Scientist: The target is a restriction endonuclease type IV Mrr domain-containing protein from Thermofilum: MKKLQDFASEEEAYKYVSHVLSEKGYKVKRIMSGKGKQSPDADIELEKNNEKIAIEVKYFKDAPKFYLGLDEALALLLHGYDKVYLLHVLDTALSDKCENHVSKALAIINLTPIGYMFMIGRGDPKILREALRNPLKMDPHLHESHSQSIH

The starting nanobody, numbered sequentially, is: EVQLQASGGGFVQPGGSLRLSCAASGYLGSVLAVGWFRQAPGKEREFVSAIRLIGDDKTYYADSVKGRFTISRDNSKNTVYLQMNSLRAEDTATYYCAPLNIVSGGRYSVKHDYWGQGTQVTVSS

Backbone model:
Amino acid sequence: MKKLQDFASEEEAYKYVSHVLSEKGYKVKRIMSGKGKQSPDADIELEKNNEKIAIEVKYFKDAPKFYLGLDEALALLLHGYDKVYLLHVLDTALSDKCENHVSKALAIINLTPIGYMFMIGRGDPKILREALRNPLKMDPHLHESHSQSIH
Amino acid sequence: EVQLQASGGGFVQPGGSLRLSCAASGYLGSVLAVGWFRQAPGKEREFVSAIRLIGDDKTYYADSVKGRFTISRDNSKNTVYLQMNSLRAEDTATYYCAPLNIVSGGRYSVKHDYWGQGTQVTVSS
């Protein structure tokens, strides 16, 4: 039986992704729905190798837009994350648009420090471009110690 | 970086079959797609088949092999297979598997000239 949509909402999509990443051994700290304060926090927060990583998620069920969510991902660079990824999830109904979408997304994202992840339906997220170290995050010890930092 | 190793070649008569294996020496989960290529002596390497590994297992075939070759994967073993049926003399070549990227224009390309050892397929009467 075919579903009309793979996920009922974008929230369902990133909750699914959080579960998959947890099964792969990532230490996932999800953004809880219903938080009271206005916050540009990521859809998924996780730790790996003592790095704080954010993932912004966009789910497409009709007309995929290869640039969508990049603005939100870039804004997250100001929120103390070591690395930031944008994850695009295409509904299975859009599977024939994968190559064109990915190639255009990568062309733009490669101009930024943002990593790129991609998934079709309820699959496994793939890292298609590794995030660079967040150039806007300053080492707290450098502020306190007046040490020089070279990235 | 995932390394892929092709194996399973051999000698076979025309009309025969062989199954090639492409085993990963790492987690295939970071690989977007796997492609099979072949090269006969004195000829350029040519595309044979590919499989996309991103939630659907969409497959692609060169016209010369459609209907005779089938690409698939084993979910549990990090292995991609190429089942070659109805083999012909012109299928004689060294066969390679390689990880693929999506590049400009939505096309697939081999990652960074990745060409490991291939496996020889010889079809002769």
């Amino acid at each position: 039986m075919k579903k009309l949509q793979d996920f009922a909402s974008e929230e369902e999509a990133y909750k699914y992704v959080s579960h998959v990443l947890s099964e792969k051994g990532y230490k996932v700290k999800r953004i809880m729905s219903g938080k009271g304060k206005q916050s540009p926090d990521a859809d998924i927060e996780l730790e790996k190798n003592n790095e704080k990583i954010a993932i912004e998620v966009k789910y497409f069920k009709d007309a995929p837009k290869f640039y969508l969510g990049l603005d939100e991902a870039l804004a997250l660079l100001l929120h103390g994350y070591d690395k930031v990824y944008l994850l695009h999830v295409l509904d299975t109904a859009l599977s024939d648009k994968c190559e064109n979408h990915v190639s255009k997304a990568l062309a733009i994202i490669n101009l930024t420090p943002i990593g790129y992840m991609f998934m079709i339906g309820r699959g496994d997220p793939k890292i298609l471009r590794e995030a660079l170290r967040n150039p806007l995050k300053m080492d707290p010890h450098l502020h306190e110690s007046h040490s020089q930092s070279i990235h | 970086e995932v390394q892929l190793q092709a194996s399973g070649g051999g000698f076979v008569q025309p009309g025969g079959s062989l199954r090639l294996s492409c085993a990963a020496s790492g987690y295939l989960g970071s690989v977007l797609a796997v492609g099979w290529f072949r090269q006969a002596p004195g000829k350029e390497r040519e595309f044979v088949s590919a499989i996309r590994l991103i939630g659907d297992d969409k497959t692609y075939y060169a016209d010369s092999v459609k209907g005779r070759f089938t690409i698939s994967r084993d979910n549990s073993k990090n292995t991609v297979y190429l089942q070659m049926n109805s083999l012909r003399a012109e299928d004689t070549a060294t066969y390679y598997c390689a990880p693929l990227n999506i590049v400009s224009g939505g096309r697939y390309s081999v990652k960074h000239d990745y060409w490991g050892q291939g496996t020889q397929v010889t079809v002769s009467s």

Colleague: All structures and binding changes here are predictions, not measurements.

Scientist: What does Y108L do in the nanobody's CDR3?

Colleague: It is predicted to weaken binding greatly. Y108 lies against the target's helical E99 and hydrogen-bonds to it. Leucine lacks both the ring and the hydroxyl, which may be why the mutant has no reliable docking position.

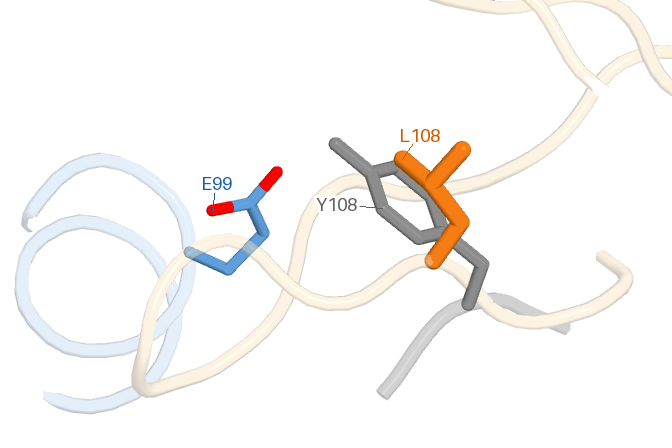
Y108L beside target E99, with old side chains gray, new ones orange and target residues blue. Throughout, dashed lines are the polar contacts of just the one model drawn; the text goes by what most predictions agree on, which may be fewer bonds.

Scientist: And G29Q, in CDR1?

Colleague: Predicted binding is about unchanged. Q29 keeps glycine's backbone hydrogen bond to target K126 and adds a bond to target K24. Perhaps offsetting that, binder G106 loses its bond to target S103, and binder R73 comes near the similarly charged K126.

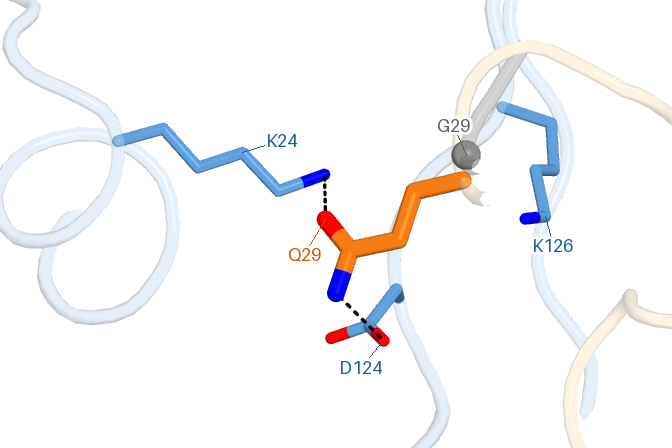
G29Q with target K24, D124 and K126.

Scientist: What about L53R, in CDR2?

Colleague: The prediction is much weaker binding, with no dependable pose. The backbone of L53 hydrogen-bonds to target K126, so arginine would bring a positive charge beside a lysine and probably be repelled.

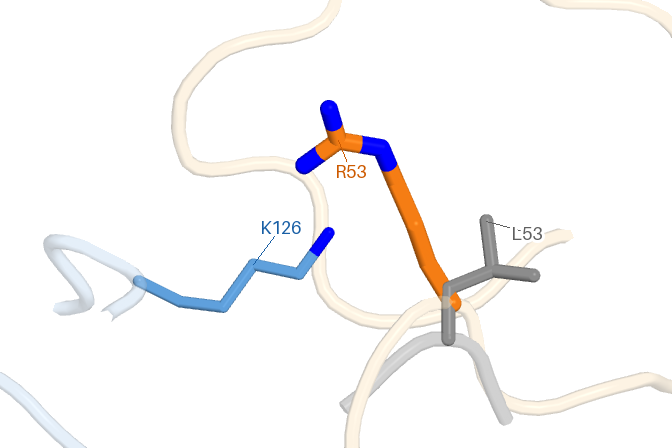
L53R near target K126.

Scientist: How do R52H and I54E fare together in CDR2?

Colleague: They are predicted to weaken binding sharply, leaving the placement uncertain. R52 forms a salt bridge with target E99, bonds to the S95 backbone and rests on C98. I54 packs against target F118, I120 and K126 and pairs backbones with I120. Histidine is shorter and mostly neutral, while glutamate puts charge on a greasy patch. Either could be responsible.

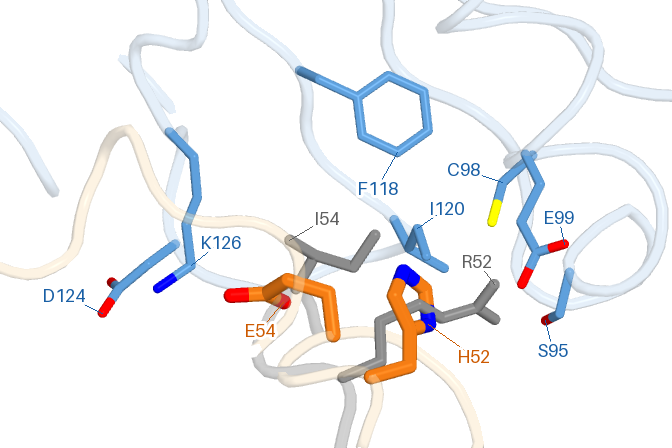
R52H and I54E with target S95, C98, E99, F118, I120 and K126.

Scientist: What happens with Y27H in CDR1 plus K58E in CDR2?

Colleague: Binding is expected to weaken greatly, and no convincing complex emerges. Y27 hydrogen-bonds to target K24, and K58 forms a salt bridge with target D96. Glutamate would turn that attraction into repulsion, though histidine's shorter reach may also matter.

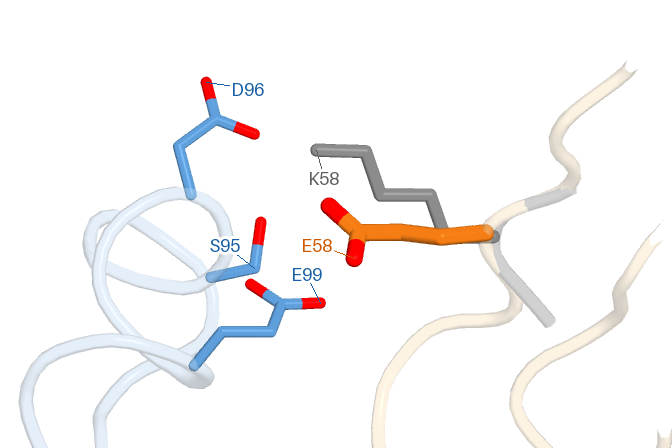
K58E near target S95, D96 and E99.

Scientist: And G29D?

Colleague: That is predicted to strengthen binding, so this mutant becomes the parent sequence. Where glycine offered a backbone bond to target K126, aspartate makes a salt bridge with K24 and pairs backbones with strand residue I127. Binder L53 loses its bond to K126. Since neutral glutamine also reached K24 without a benefit, the charge plausibly helps.

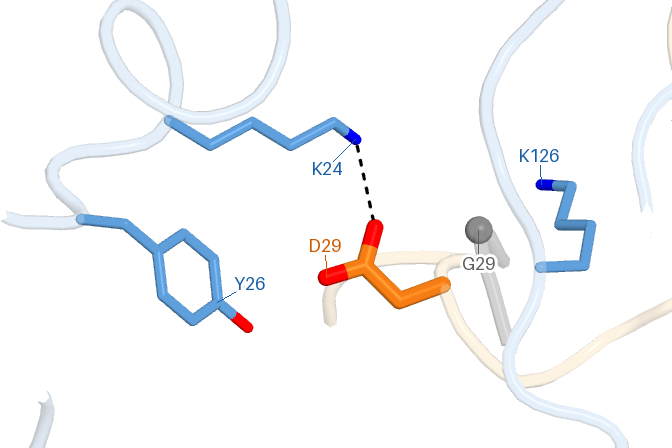
G29D with target K24, Y26 and K126.

Scientist: What does R52D do?

Colleague: It is predicted to weaken binding severely, with no trustworthy pose. Arginine spans target S95, C98 and E99. Aspartate is probably too short to do so, and it sets a negative charge against the acidic E99.

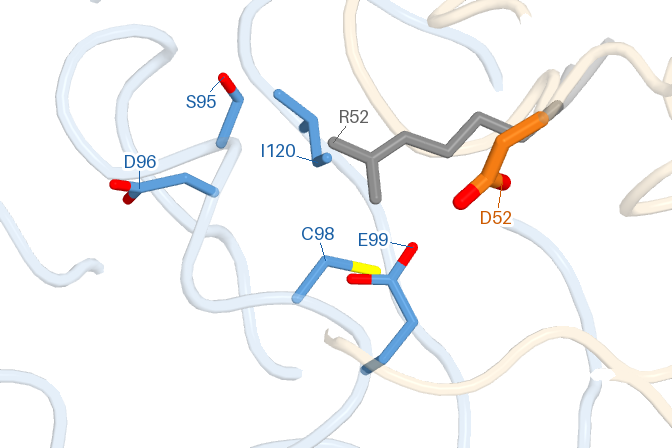
R52D with target S95, D96, C98 and E99.

Scientist: How about L28Y, in CDR1?

Colleague: Stronger binding is predicted, and this becomes the parent sequence. Either residue bonds to target K126 through its backbone, so the ring has no evident partner. Nearby, binder Y27 gains a hydrogen bond to target E130 and V31 a backbone bond to K126, although D29 approaches the negative D124. Tyrosine may help indirectly by settling the loop.

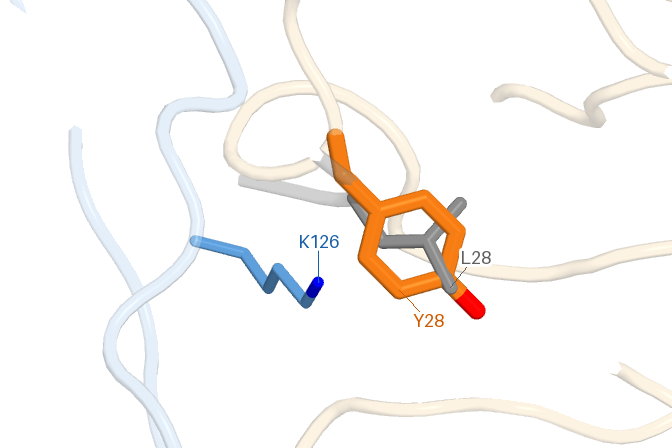
L28Y beside target K126.

Scientist: And S104N, in CDR3?

Colleague: It leaves predicted binding essentially the same. Neither serine nor asparagine touches the target consistently, and the parent sequence keeps serine.

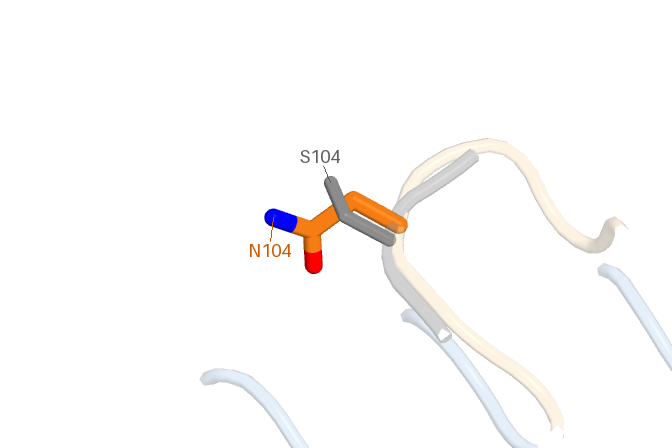
S104N, with no target residue close enough to show.

Scientist: What about G55L in CDR2 with I102Y in CDR3?

Colleague: The pair is predicted to weaken binding greatly and gives no settled pose. G55 only grazes target I120 and G123, while I102 sits against E99, V102 and S103 on the target's helix. Both replacements add bulk, so crowding at either site is possible.

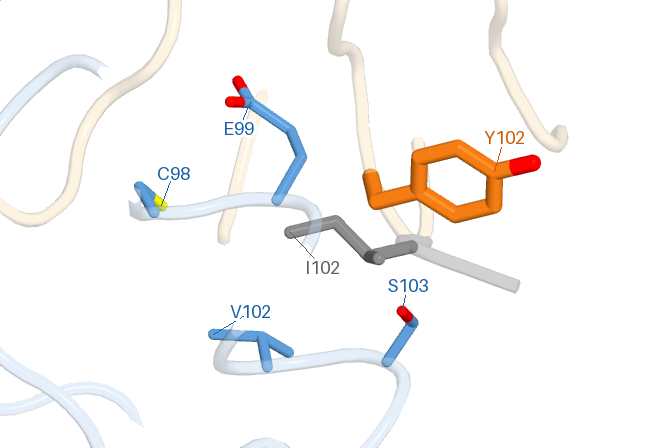
I102Y against target C98, E99, V102 and S103.

Scientist: And Y27I with I102F?

Colleague: Much weaker binding is predicted, without a reliable placement. Isoleucine cannot make Y27's hydrogen bond to target E130, and phenylalanine may fit the helix less well than I102. Both mutants with a ring at 102 do poorly, but each has a second mutation that could be the cause.

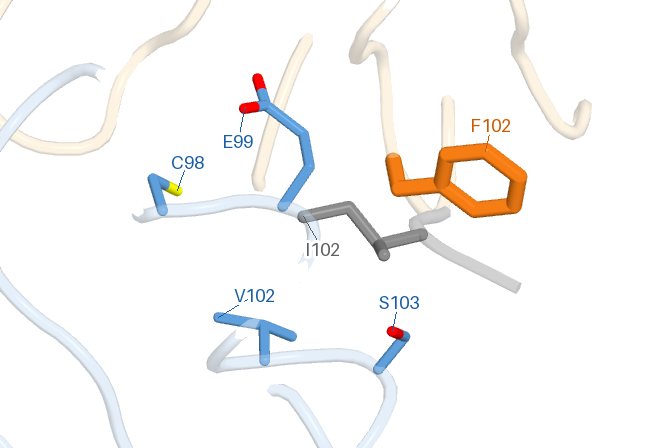
I102F against target C98, E99, V102 and S103.

Scientist: What comes of L53D together with H112N in CDR3?

Colleague: They are predicted to strengthen binding, and both enter the parent sequence. L53 only brushed target D124 and K126. D53 packs against K126 and forms a salt bridge with it, despite the negative D124 nearby. Binder D29 also gains a hydrogen bond to target Y26. Position 112 has no lasting contact before or after, so the salt bridge is the likelier explanation, though the two mutations aren't separated.

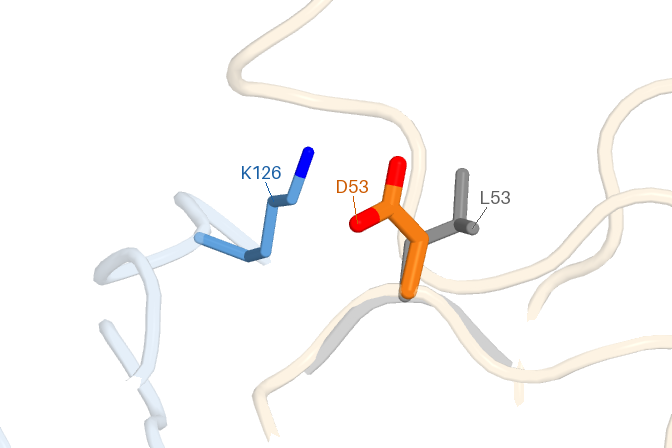
L53D beside target K126.

Scientist: How do I54V and D56E do in CDR2?

Colleague: Though chemically conservative, they are predicted to weaken binding drastically, and the pose becomes uncertain. I54 covers target F118, I120 and K126, and D56 rests on S95 and I120. One side chain loses a carbon and the other gains one, which suggests a close fit at one or both positions.

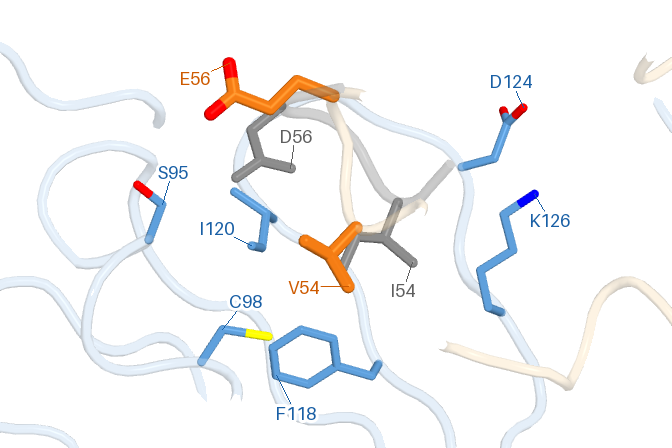
I54V and D56E with target S95, F118, I120 and K126.

Scientist: And S30D, in CDR1?

Colleague: That is predicted to weaken binding. Both residues merely skim target I127, but binder Y27 loses its bond and packing with target E130, and D29 loses its bond to Y26. A second negative charge beside D29 may shift the loop.

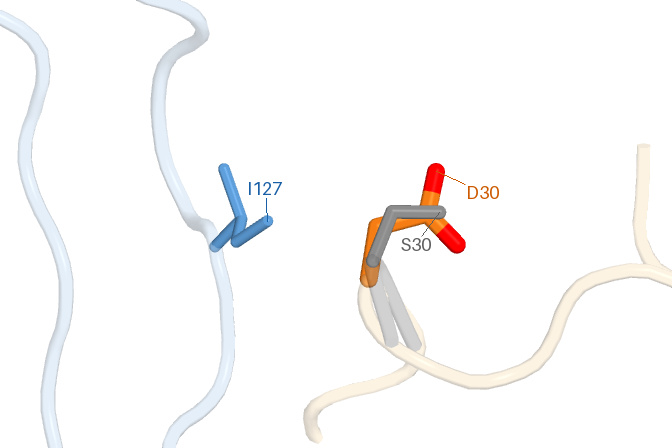
S30D near target I127.

Scientist: What about D53L with Y108S?

Colleague: A large weakening is predicted, with no credible docking. Leucine gives up the salt bridge to target K126, and serine is too small to copy tyrosine's contacts with E99. Earlier parent sequences docked with L53, whereas Y108L alone was very damaging, so I suspect mainly position 108.

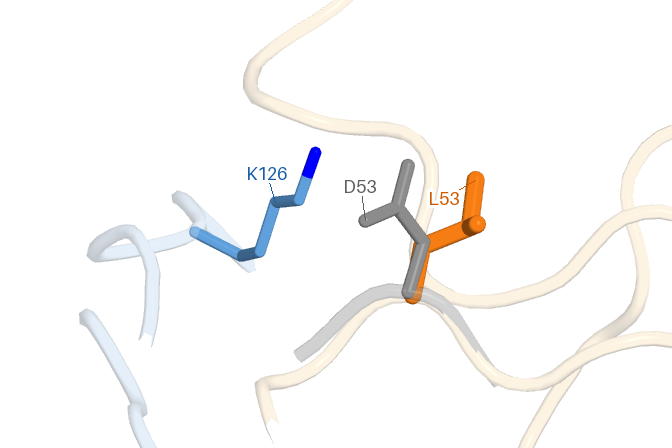
D53L beside target K126.

Scientist: What does reverting with D29G do?

Colleague: It is predicted to weaken binding. Glycine keeps the backbone pairing with target I127 but loses the K24 salt bridge and the Y26 hydrogen bond. Binder Y27 also lets go of E130, and Y28 of K126, so the aspartate side chain appears to steady its neighbors.

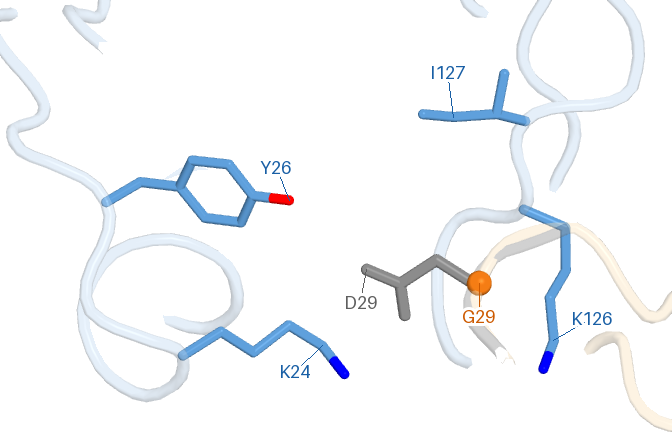
D29G with target K24, Y26, K126 and I127.

Scientist: And D29L?

Colleague: Binding is predicted to weaken greatly, and no clear pose remains. Leucine cannot replace aspartate's polar bonds to target K24 and Y26. Glycine lacks them too yet still docks, so hydrophobic bulk at this polar site probably carries an extra cost.

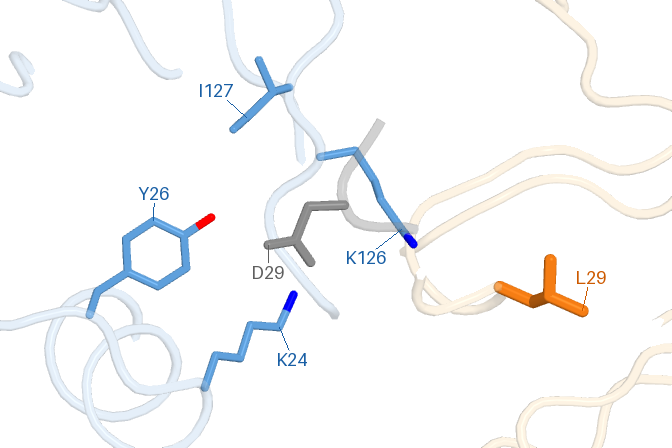
D29L with target K24, Y26, K126 and I127.

Scientist: Which design comes out best overall?

Colleague: The one carrying L28Y, G29D, L53D and H112N. It has a confidently modelled interface and is predicted to bind far more strongly than the start.

Its sequence is: EVQLQASGGGFVQPGGSLRLSCAASGYYDSVLAVGWFRQAPGKEREFVSAIRDIGDDKTYYADSVKGRFTISRDNSKNTVYLQMNSLRAEDTATYYCAPLNIVSGGRYSVKNDYWGQGTQVTVSS

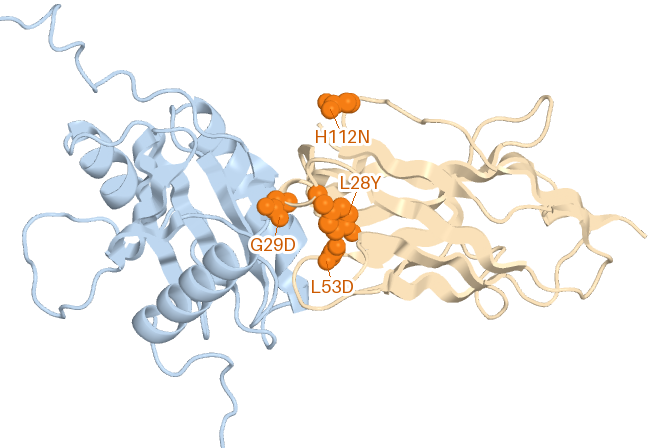
The final complex, with the target pale blue, the binder pale orange and side chains that differ from the start as orange spheres.

Scientist: So what does this target want from a binder?

Colleague: The predictions favor acidic side chains facing its lysines: D29 at K24 and, less cleanly isolated, D53 at K126. Tyrosine is favored at binder position 28, apparently to support CDR1. Facing the target's acidic helix, they favor the long, positive R52 and the aromatic, hydrogen-bonding Y108, both at E99.

The modelled interface also rests on binder K58 at target D96, Y27 at E130, I54 on F118 and I120, D56 on S95 and I120, and I102 against the helix. Keeping these looks prudent, though they were only changed in paired mutations. The predictions argue against arginine at 53, aspartate at 52 or 30, and leucine at 29 or 108.